The binder covers a mostly helical face of the target: oily leucine, isoleucine and phenylalanine side chains, broken up by polar spots and an arginine, with a glycine in a short loop at one edge. The target is a putative NTP binding protein containing a STAS domain, from Methylophaga; the sequence used may be one domain of it. Every structure and every outcome below is computed, and nothing here has been measured.

Target sequence: MTVSLDDATQRLIVSDVLTFETVAQNLAQSEPLIAELTTINVDLENVEHSDSAGLALLIQWLRMAKQQDKAIYFSNLPTQMQAMAKASGLETLLPQESL
Starting binder: SKRKLKDFIQRIINGEISEKEIDRLMKRYLPEAKKHLDRAHPKFSPAMKMLIILKAAPGAVDLIVDNN

Predicted complex (target, then binder):
């Protein structure tokens, strides 16, 4: 499982990798968990590796939150993902919060 | 440009571009990338496929915006 819900904190814990090869599984695992939440807190601390498809997945989670009229925040974006978002001028589209 | 990319992605996030229109734009302007994604991720929505293309090749947004 690379996306799971931490019951104690109500955060989506994303782990392992977010890449072109895994994003379908990451997305599928997230859908039922997001359906249960009223505020979506995505914790990326445990993401070991990501590519540009991983960044696309974060944008897809923004779309889902908007469609479901839910707030979403991203925590602990890995340096690699921050660099990719900044290089594309997209850093400001990702609501980021420290928890 | 980074501004064109950001604005286009924001429209996708906000649901301002329908899935059918996104699919049409990919077929028209990005057919080879669409073929690759249809093979690799056949169950993804047009929006998810477009987001993957735009994050992998941000300059593709200029082709869409400048010809639309």
């Amino acid at each position: 499982m690379t996306v799971s819900l931490d019951d104690a904190t109500q955060r989506l814990i994303v782990s392992d990798v977010l890449t072109f090869e895994t994003v379908a599984q990451n997305l599928a695992q997230s859908e039922p968990l997001i359906a249960e939440l009223t505020t979506i807190n995505v914790d990326l601390e445990n993401v070991e590796h990501s590519d540009s498809a991983g960044l696309a997945l974060l944008i897809q989670w923004l779309r889902m939150a908007k469609q479901q009229d839910k707030a979403i925040y991203f925590s602990n974006l890995p340096t690699q993902m921050q660099a990719m978002a900044k290089a594309s001028g997209l850093e400001t589209l990702l609501p980021q919060e420290s928890l | 440009s980074k501004r064109k990319l950001k604005d286009f992605i924001q429209r996708i996030i906000n649901g301002e571009i329908s899935e059918k229109e996104i699919d049409r734009l990919m077929k028209r302007y990005l057919p080879e990338a669409k073929k690759h994604l249809d093979r690799a991720h056949p169950k993804f929505s047009p929006a998810m496929k477009m987001l993957i293309i735009l994050k992998a090749a941000p300059g593709a947004v200029d082709l869409i915006v400048d010809n639309n």

The starting binder, the first parent, is a small helical protein. In its model, helix 1 lies along the target's Leu90 and Leu93, with binder Ile13 against target Ile59, Leu62 and Arg63. Binder Glu19, on helix 2, forms a salt bridge with target Arg63. The loop after helix 3 brings binder His41 and Phe44 to target Phe20, Val23, Ala24 and Leu27. Helix 4 covers the target's Leu57, Ile59 and Gln60, and ends with binder Lys55 near target Ser88.

Round 1. Comment attached to Ile9→Val/His41→Thr/Phe44→Tyr: predicted to hurt binding. The parent stays. On helix 1, Val9 keeps Ile9's contacts with target Leu90 and Leu93 and adds Ile59. In the loop, the His41 side chain hydrogen-bonds to the backbone of target Phe20; Thr41 still touches Phe20 but loses that bond. Tyr44 makes its own bond to the same backbone, yet gives up target Leu27. My inference is that the more polar Tyr44 suits this oily patch less well, though three changes came together and none can be singled out.

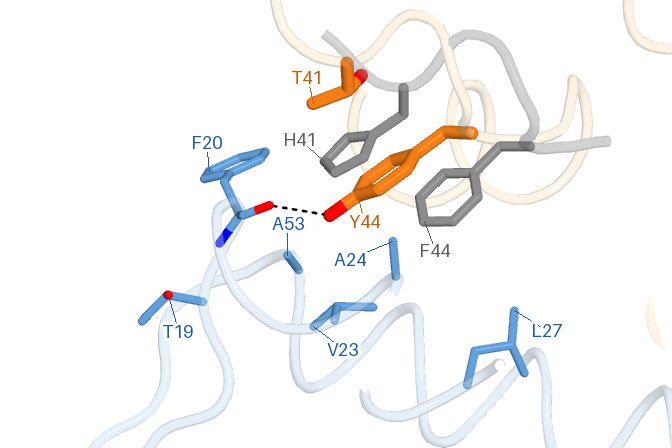
Close-up of Phe44→Tyr and His41→Thr, with the old side chains gray, the new ones orange and target residues including Phe20, Val23, Ala24 and Leu27 blue. Only one of the repeated predictions is pictured each time, with dashes for its possible hydrogen bonds; the description keeps to bonds found in a majority of the models.

Round 2. Here's my read on His41→Ile/Met48→Thr: probably a large predicted loss in affinity. The parent stays. His41 holds the backbone of target Phe20, and Met48, on helix 4, lies against target Leu57 and Gln60. The model finds no trustworthy placement for the changed binder, so there are no new contacts to read. Inference: Ile41 cannot replace the histidine's side-chain hydrogen bond, but the pair is not separated here.

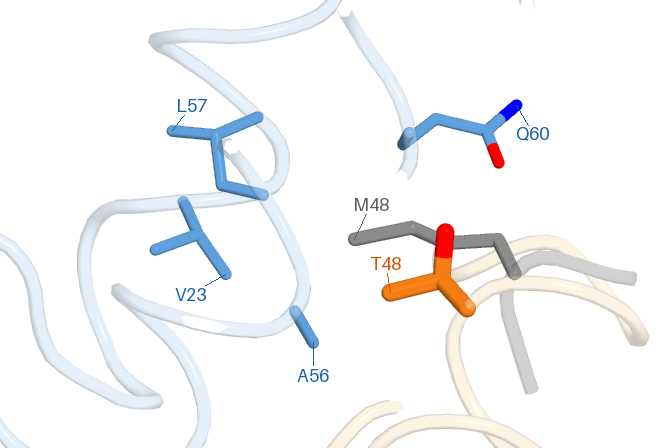
Close-up of Met48→Thr, with target Val23, Ala56, Leu57 and Gln60.

Round 3. The binder bearing Ile12→Lys/Phe44→Leu/Lys55→Arg is predicted to stick to the target far worse than the parent, which stays. In the parent, Ile12 gives a backbone hydrogen bond to target Arg63, Phe44 fills in against Val23, Ala24 and Leu27, and Lys55 lies among target Ser52, Leu55, Ala56 and Leu90 while bonding to Ser88. Again the model cannot place the variant reliably. One possible reason, as an inference, is that Lys12 brings positive charge close to the target's Arg63; the three changes remain entangled.

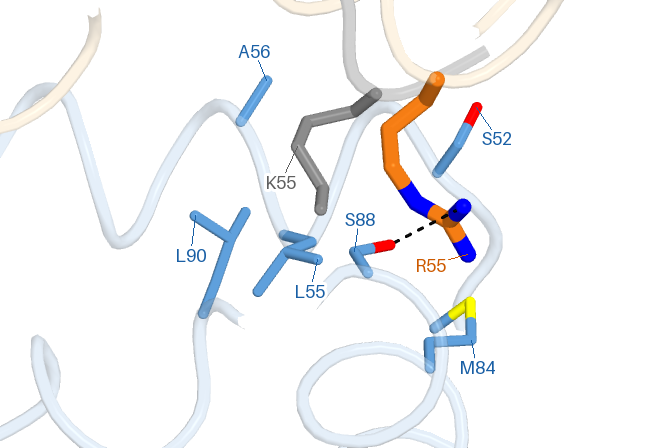
Close-up of Lys55→Arg, with target residues including Ser52, Ala56, Met84, Ser88 and Leu90.

Round 4. Annotation for the binder: Asp7→Asn is expected to make it bind the target no differently. The parent stays. This helix 1 position has no lasting contact with the target before or after. The change removes a negative charge, and the likely inference is that the charge is simply too far from the target to matter.

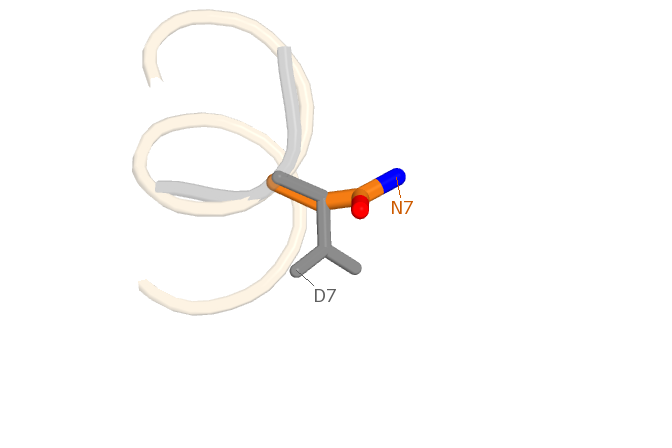
Close-up of Asp7→Asn, where no target residue is close enough to be drawn.

Round 5. Comment attached to Ala56→Pro: predicted to help binding. Pro56 is carried forward in a new parent. Position 56, near the end of helix 4, only grazes target Ser52, with either residue. Nearby, binder Lys55 moves off target Ala56 and Leu90 and onto Met84 and Ser88, and binder Leu51 reaches target Ala56. The backbone bond from Ile12 to target Arg63 disappears. These mixed shifts do not explain the gain.

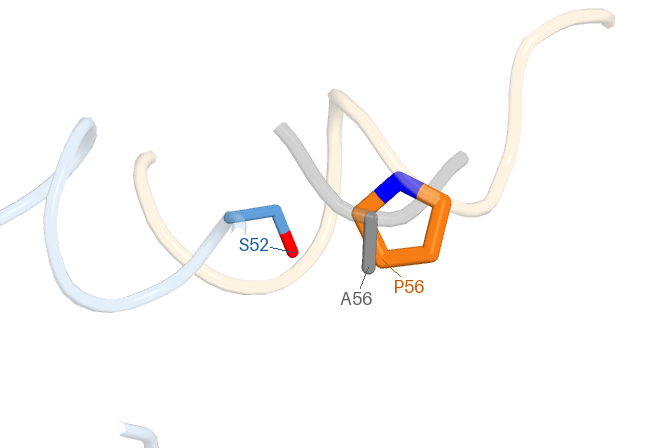
Close-up of Ala56→Pro on the binder, with target Ser52.

Round 6. Here's my read on Lys6→Leu: probably no real difference in predicted affinity. The parent stays. On helix 1, Lys6 hydrogen-bonds to target Thr92 and touches Leu93. Leu6 loses the bond but lies on both Leu90 and Leu93, and neighboring Ile13 also reaches Leu93. I infer that the added oily contact roughly pays for the lost polar one.

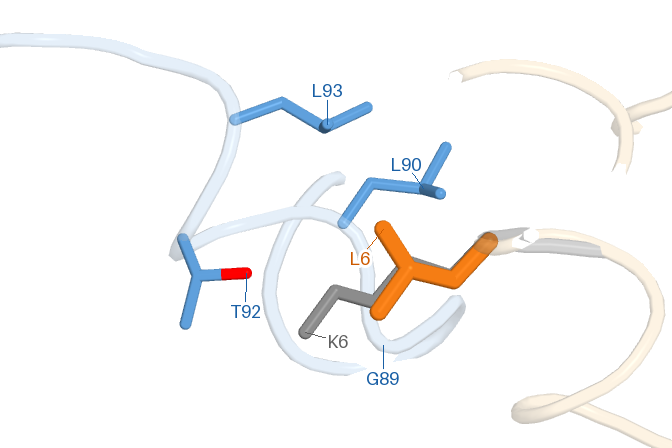
Close-up of Lys6→Leu, with target Gly89, Leu90, Thr92 and Leu93.

Round 7. The binder bearing Phe44→Leu/Lys55→Ala is predicted to stick to the target better than the parent, so both changes are carried forward. Phe44 touches target Val23, Ala24 and Leu27; the smaller Leu44 keeps only Ala24. Lys55 gives up its side-chain bond to target Ser88 and several contacts, while Ala55 bonds to Ser88 through its backbone. Around them, binder His41 gains target Val23, Met48 gains target Ala56, and Pro56 settles more firmly on Ser52. My inference is that smaller side chains let these neighbors come closer. The two changes share the credit.

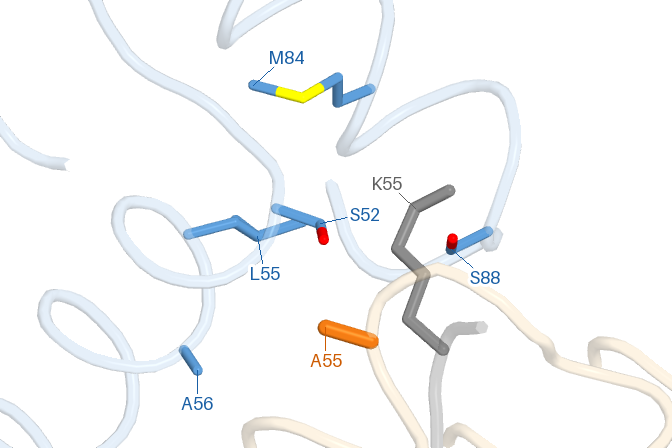
Close-up of Lys55→Ala, with target Ser52, Leu55, Ala56, Met84 and Ser88.

Round 8. Annotation for the binder: Lys6→Leu/Lys43→Glu/Ala57→His is expected to make it bind the target no differently. The parent stays. Leu6 again trades the Thr92 bond for contact with target Leu90 as well as Leu93. In the loop, Glu43 now touches target Ala24, where Lys43 had no lasting contact. Position 57, past helix 4, stays clear of the target either way. The inference is that changes at the rim count for little here.

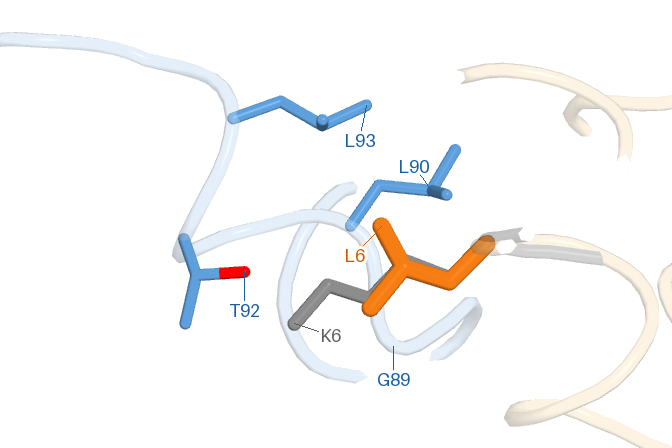
Close-up of Lys6→Leu, one of three changes in this variant, with target Gly89, Leu90, Thr92 and Leu93.

Round 9. Comment attached to Lys2→Val/Lys6→Ser/Ile13→Asp: predicted to hurt binding badly. The parent stays. At the start of helix 1, Lys2 bonds through its side chain to the backbone of target Ala87 and lies on Ser88 and Gly89; Val2 loses all of this. Ser6 makes only faint contact with Gly89, Leu90 and Leu93. Asp13 leaves target Ile59 and Leu62 for a salt bridge with Arg63, while Glu19 loses its own salt bridge to that arginine. I infer that a charged Asp13 is a poor substitute for an oily side chain here, though the loss belongs to all three changes together.

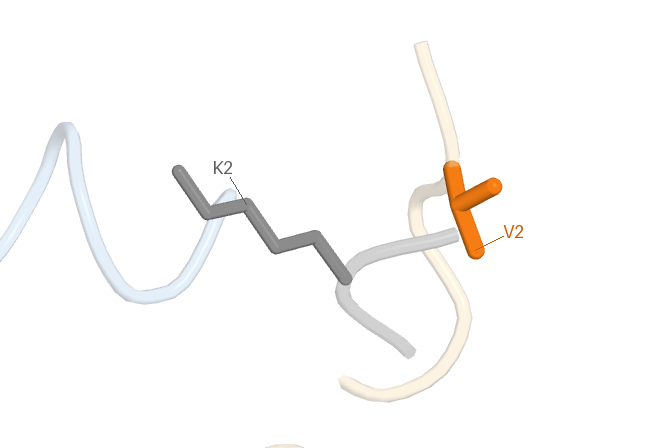
Close-up of Lys2→Val, with the old binder laid onto the new pose and no target residue close enough to be drawn.

Round 10. Here's my read on Ile13→Trp/His41→Trp: probably a large predicted loss in affinity. The parent stays. Ile13 sits on target Ile59 and Leu62, and His41 bonds to the backbone of Phe20 while touching Phe20 and Val23. The variant has no dependable modelled position, so its contacts stay unknown. The simplest inference is size: tryptophan is much bulkier than either residue it replaces, and one or both sites may lack room.

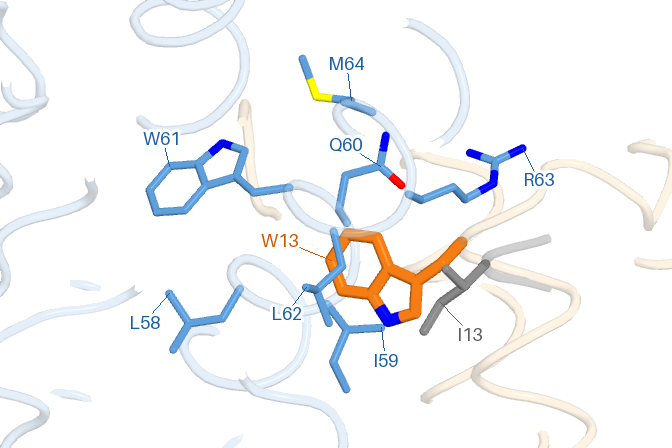
Close-up of Ile13→Trp, with the variant laid onto the earlier design's pose and target residues including Ile59, Leu62 and Arg63.

Round 11. The binder bearing Lys6→Leu is predicted to stick to the target as well as the parent, which stays. This is the change from round 6, now tested alone beside Leu44 and Ala55. The exchange repeats: the bond to target Thr92 goes, contact with Leu90 joins that with Leu93, and Ile13 reaches Leu93. As before, I infer that the polar loss and the oily gain roughly cancel.

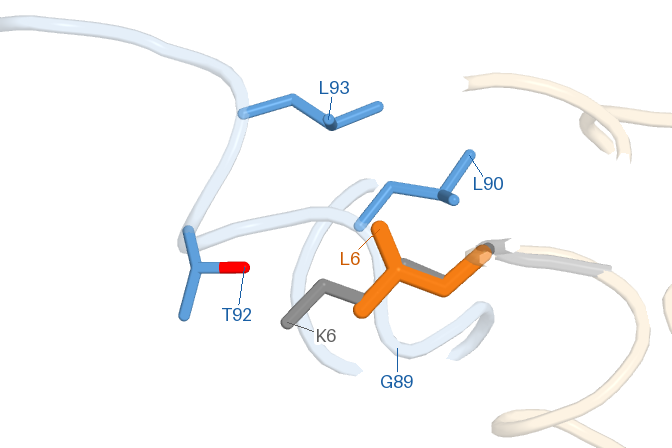
Close-up of Lys6→Leu on the current parent, with target Gly89, Leu90, Thr92 and Leu93.

Round 12. Annotation for the binder: Lys6→Leu/Ala33→Gly/Pro56→Ala is expected to make it bind the target better. All three are carried forward, which returns position 56 to its original alanine. Leu6 behaves as before. Position 33, on helix 3, has no lasting target contact with either residue, and Ala56 touches target Ser52 more lightly than Pro56 did. Binder Leu5 gains Ser88 and His41 gains Ala24, but Ala55 loses its backbone bond to Ser88. Round 11 shows no gain from Leu6 alone on this same parent, so the improvement seems to need Gly33, Ala56 or the combination. The contacts do not say which.

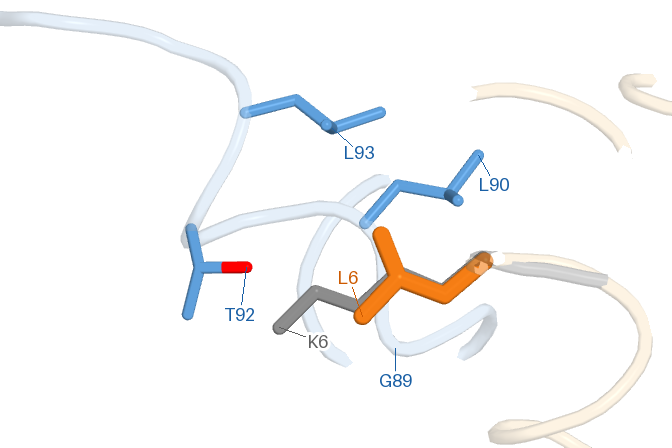
Close-up of Lys6→Leu, one of three changes in this variant, with target Gly89, Leu90, Thr92 and Leu93.

Round 13. Comment attached to Ala40→Pro/His41→Ile: predicted to hurt binding badly. The parent stays. At the end of helix 3, Ala40 rests on target Phe20, and Pro40 hardly meets it. His41 bonds to the Phe20 backbone and touches Phe20, Val23 and Ala24; Ile41 keeps none of this. Binder Ala47 also loses target Arg63. I infer that the nonpolar Ile41 cannot make the missing hydrogen bond, but Pro40 may share the blame.

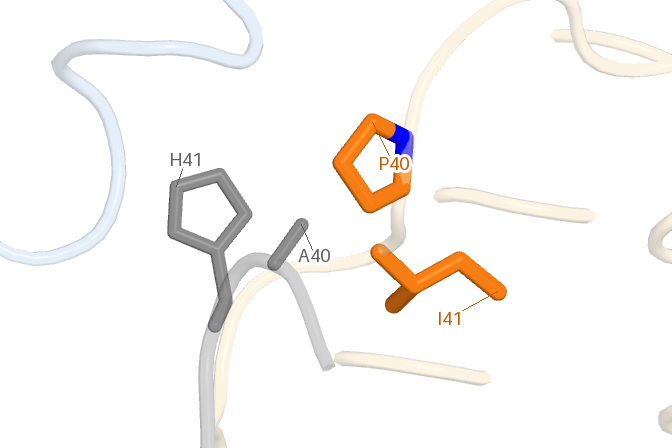
Close-up of His41→Ile and Ala40→Pro, with the old binder laid onto the new pose and no target residue close enough to be drawn.

Round 14. Here's my read on Leu6→Gln/Ile9→Leu/Ile52→Thr: probably no real difference in predicted affinity. The parent stays. Gln6 swaps contact with target Leu90 and Leu93 for hydrogen bonds to Thr92 and the backbone of Gly89. Leu9 keeps Leu93 but loses Ile59. On helix 4, Thr52 keeps target Phe20 but loses Ala56. The inference is that Gln6's new bonds help offset the oily contacts given up.

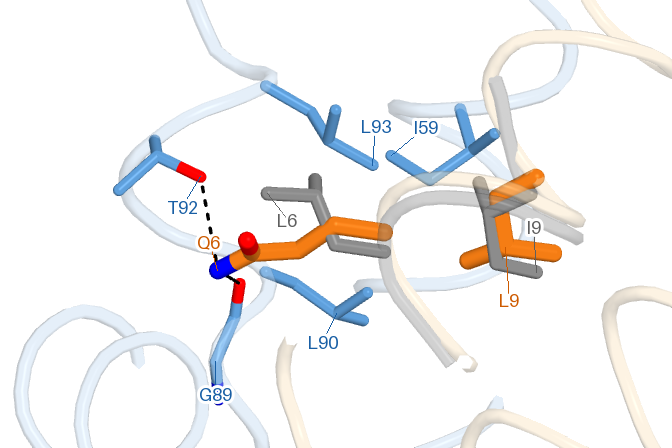
Close-up of Leu6→Gln and Ile9→Leu, with target Ile59, Gly89, Leu90, Thr92 and Leu93.

Round 15. The binder bearing Leu6→Phe/Ile9→Leu/Ile12→Leu is predicted to stick to the target as well as the parent, which stays. Phe6 touches Leu90 and Leu93, just as Leu6 does. Leu9 trades target Ile59 for Leu90 and keeps Leu93. Leu12 still bonds to Arg63 through its backbone. All three changes swap one oily residue for another, which I infer is why so little moves.

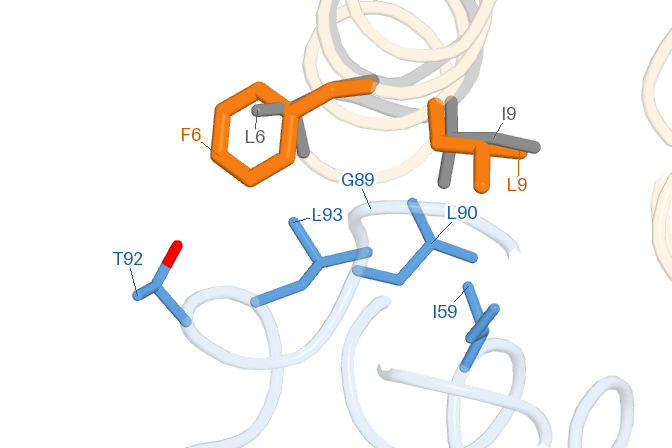
Close-up of Leu6→Phe and Ile9→Leu, with target Ile59, Gly89, Leu90, Thr92 and Leu93.

Round 16. Annotation for the binder: Lys2→Asn/Leu6→Met is expected to make it bind the target no differently. The parent stays. Asn2 keeps target Gly89 but loses Ser88, while Met6 holds both Leu90 and Leu93. Ile9 drops target Ile59, and Ile13 picks up Lys66. Met6 is another oily side chain, so I infer that it fills much the same role as Leu6.

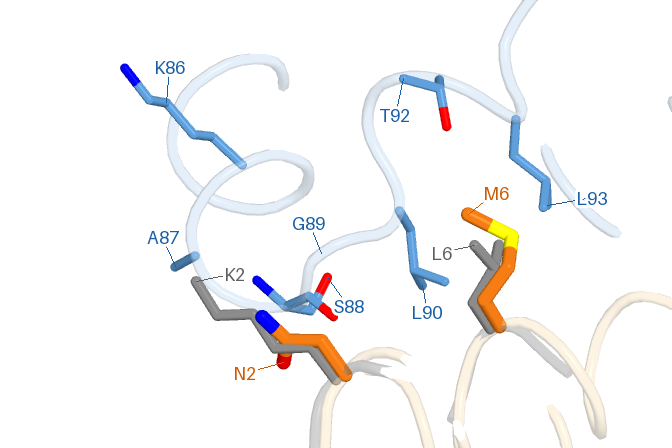
Close-up of Leu6→Met and Lys2→Asn, with target residues including Ala87, Ser88, Gly89, Leu90 and Leu93.

Round 17. Comment attached to Gln10→Asp: predicted not to matter for binding. The parent stays. On helix 1, position 10 brushes target Leu93 with either residue. Nearby, binder Asn14 gains a hydrogen bond to target Lys66, while Leu6 loses Leu90. I infer that so slight a contact leaves the new negative charge little to act on.

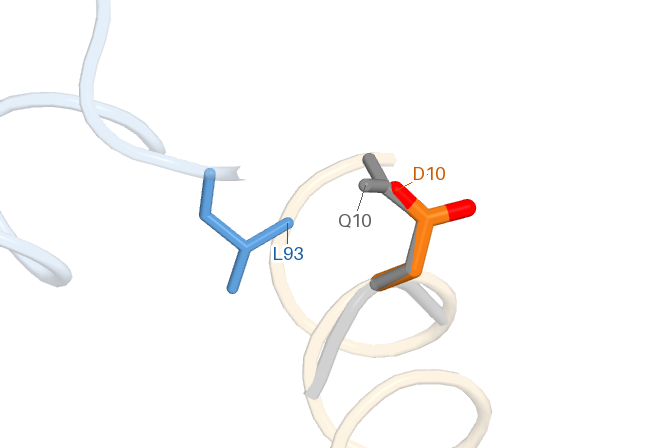
Close-up of Gln10→Asp, with target Leu93.

Round 18. Here's my read on Lys2→Thr/Ile13→Arg/Glu19→Tyr: probably a predicted loss in affinity. The parent stays. Thr2 keeps target Ser88 and Gly89. Arg13 holds Leu62 and touches Arg63, but gives up Ile59 and Leu93. Tyr19 replaces the salt bridge to Arg63 with a hydrogen bond. My inference is about charge: a positive residue arrives beside target Arg63 just as the negative one leaves. The changes are not separated.

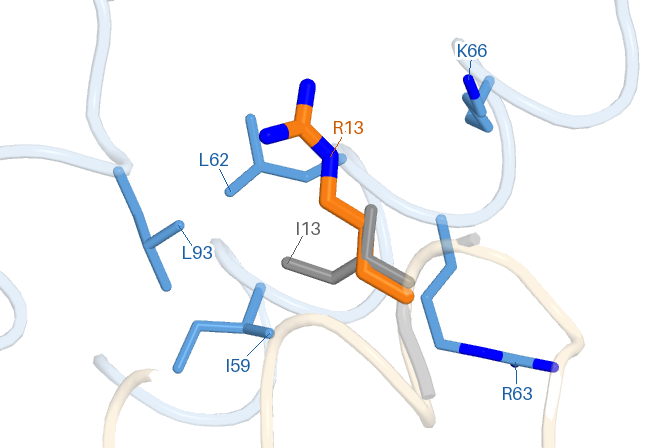
Close-up of Ile13→Arg, with target Ile59, Leu62, Arg63, Lys66 and Leu93.

The best design is therefore the parent set in round 12. It differs from the starting binder by Lys6→Leu, Ala33→Gly, Phe44→Leu and Lys55→Ala, and is predicted to bind far better than that start.

Final design: SKRKLLDFIQRIINGEISEKEIDRLMKRYLPEGKKHLDRAHPKLSPAMKMLIILAAAPGAVDLIVDNN

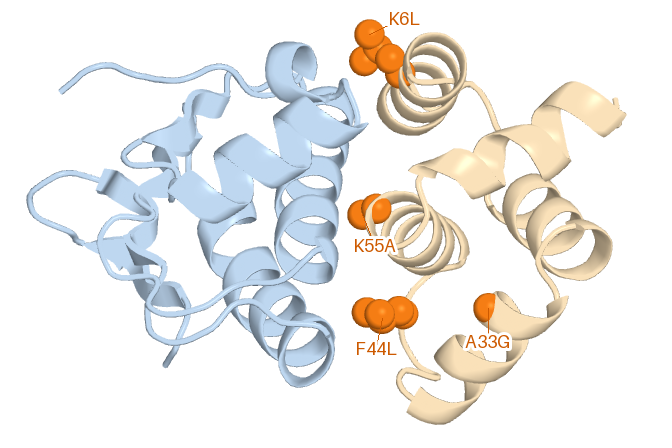
The whole final complex, with the target pale blue, the binder pale orange and the side chains that differ from the start shown as orange spheres.

What does this target want from a binder? The predictions favor an oily helix 1 against target Ile59, Leu62, Leu90 and Leu93. Ile13 is its most sensitive position: Asp, Trp and Arg each appear only in losing combinations. Position 9 accepts leucine. Position 6 is forgiving, since Lys, Leu, Met, Phe and Gln all come out about level; Ser6 appears only in a heavy loss shared with two other changes.

At the loop, the predictions favor keeping His41, whose side chain holds the backbone of target Phe20. Thr, Ile and Trp all accompany losses there, though never alone. Near target Ala24, a modest Leu44 works alongside a small Ala55. Arg55 occurs only in a losing combination, and so does Tyr44. Glu19 is worth keeping opposite target Arg63, and positive charge beside that arginine is best avoided, with the caution that both lessons rest on combined changes.

On helix 4, Met48 is the safer choice over target Leu57 and Gln60, again on combined evidence. Position 56 depends on its surroundings: proline helps in one parent, and a return to alanine is part of a later gain. Positions 7 and 10, with little or no target contact, offer little to win by a change of charge.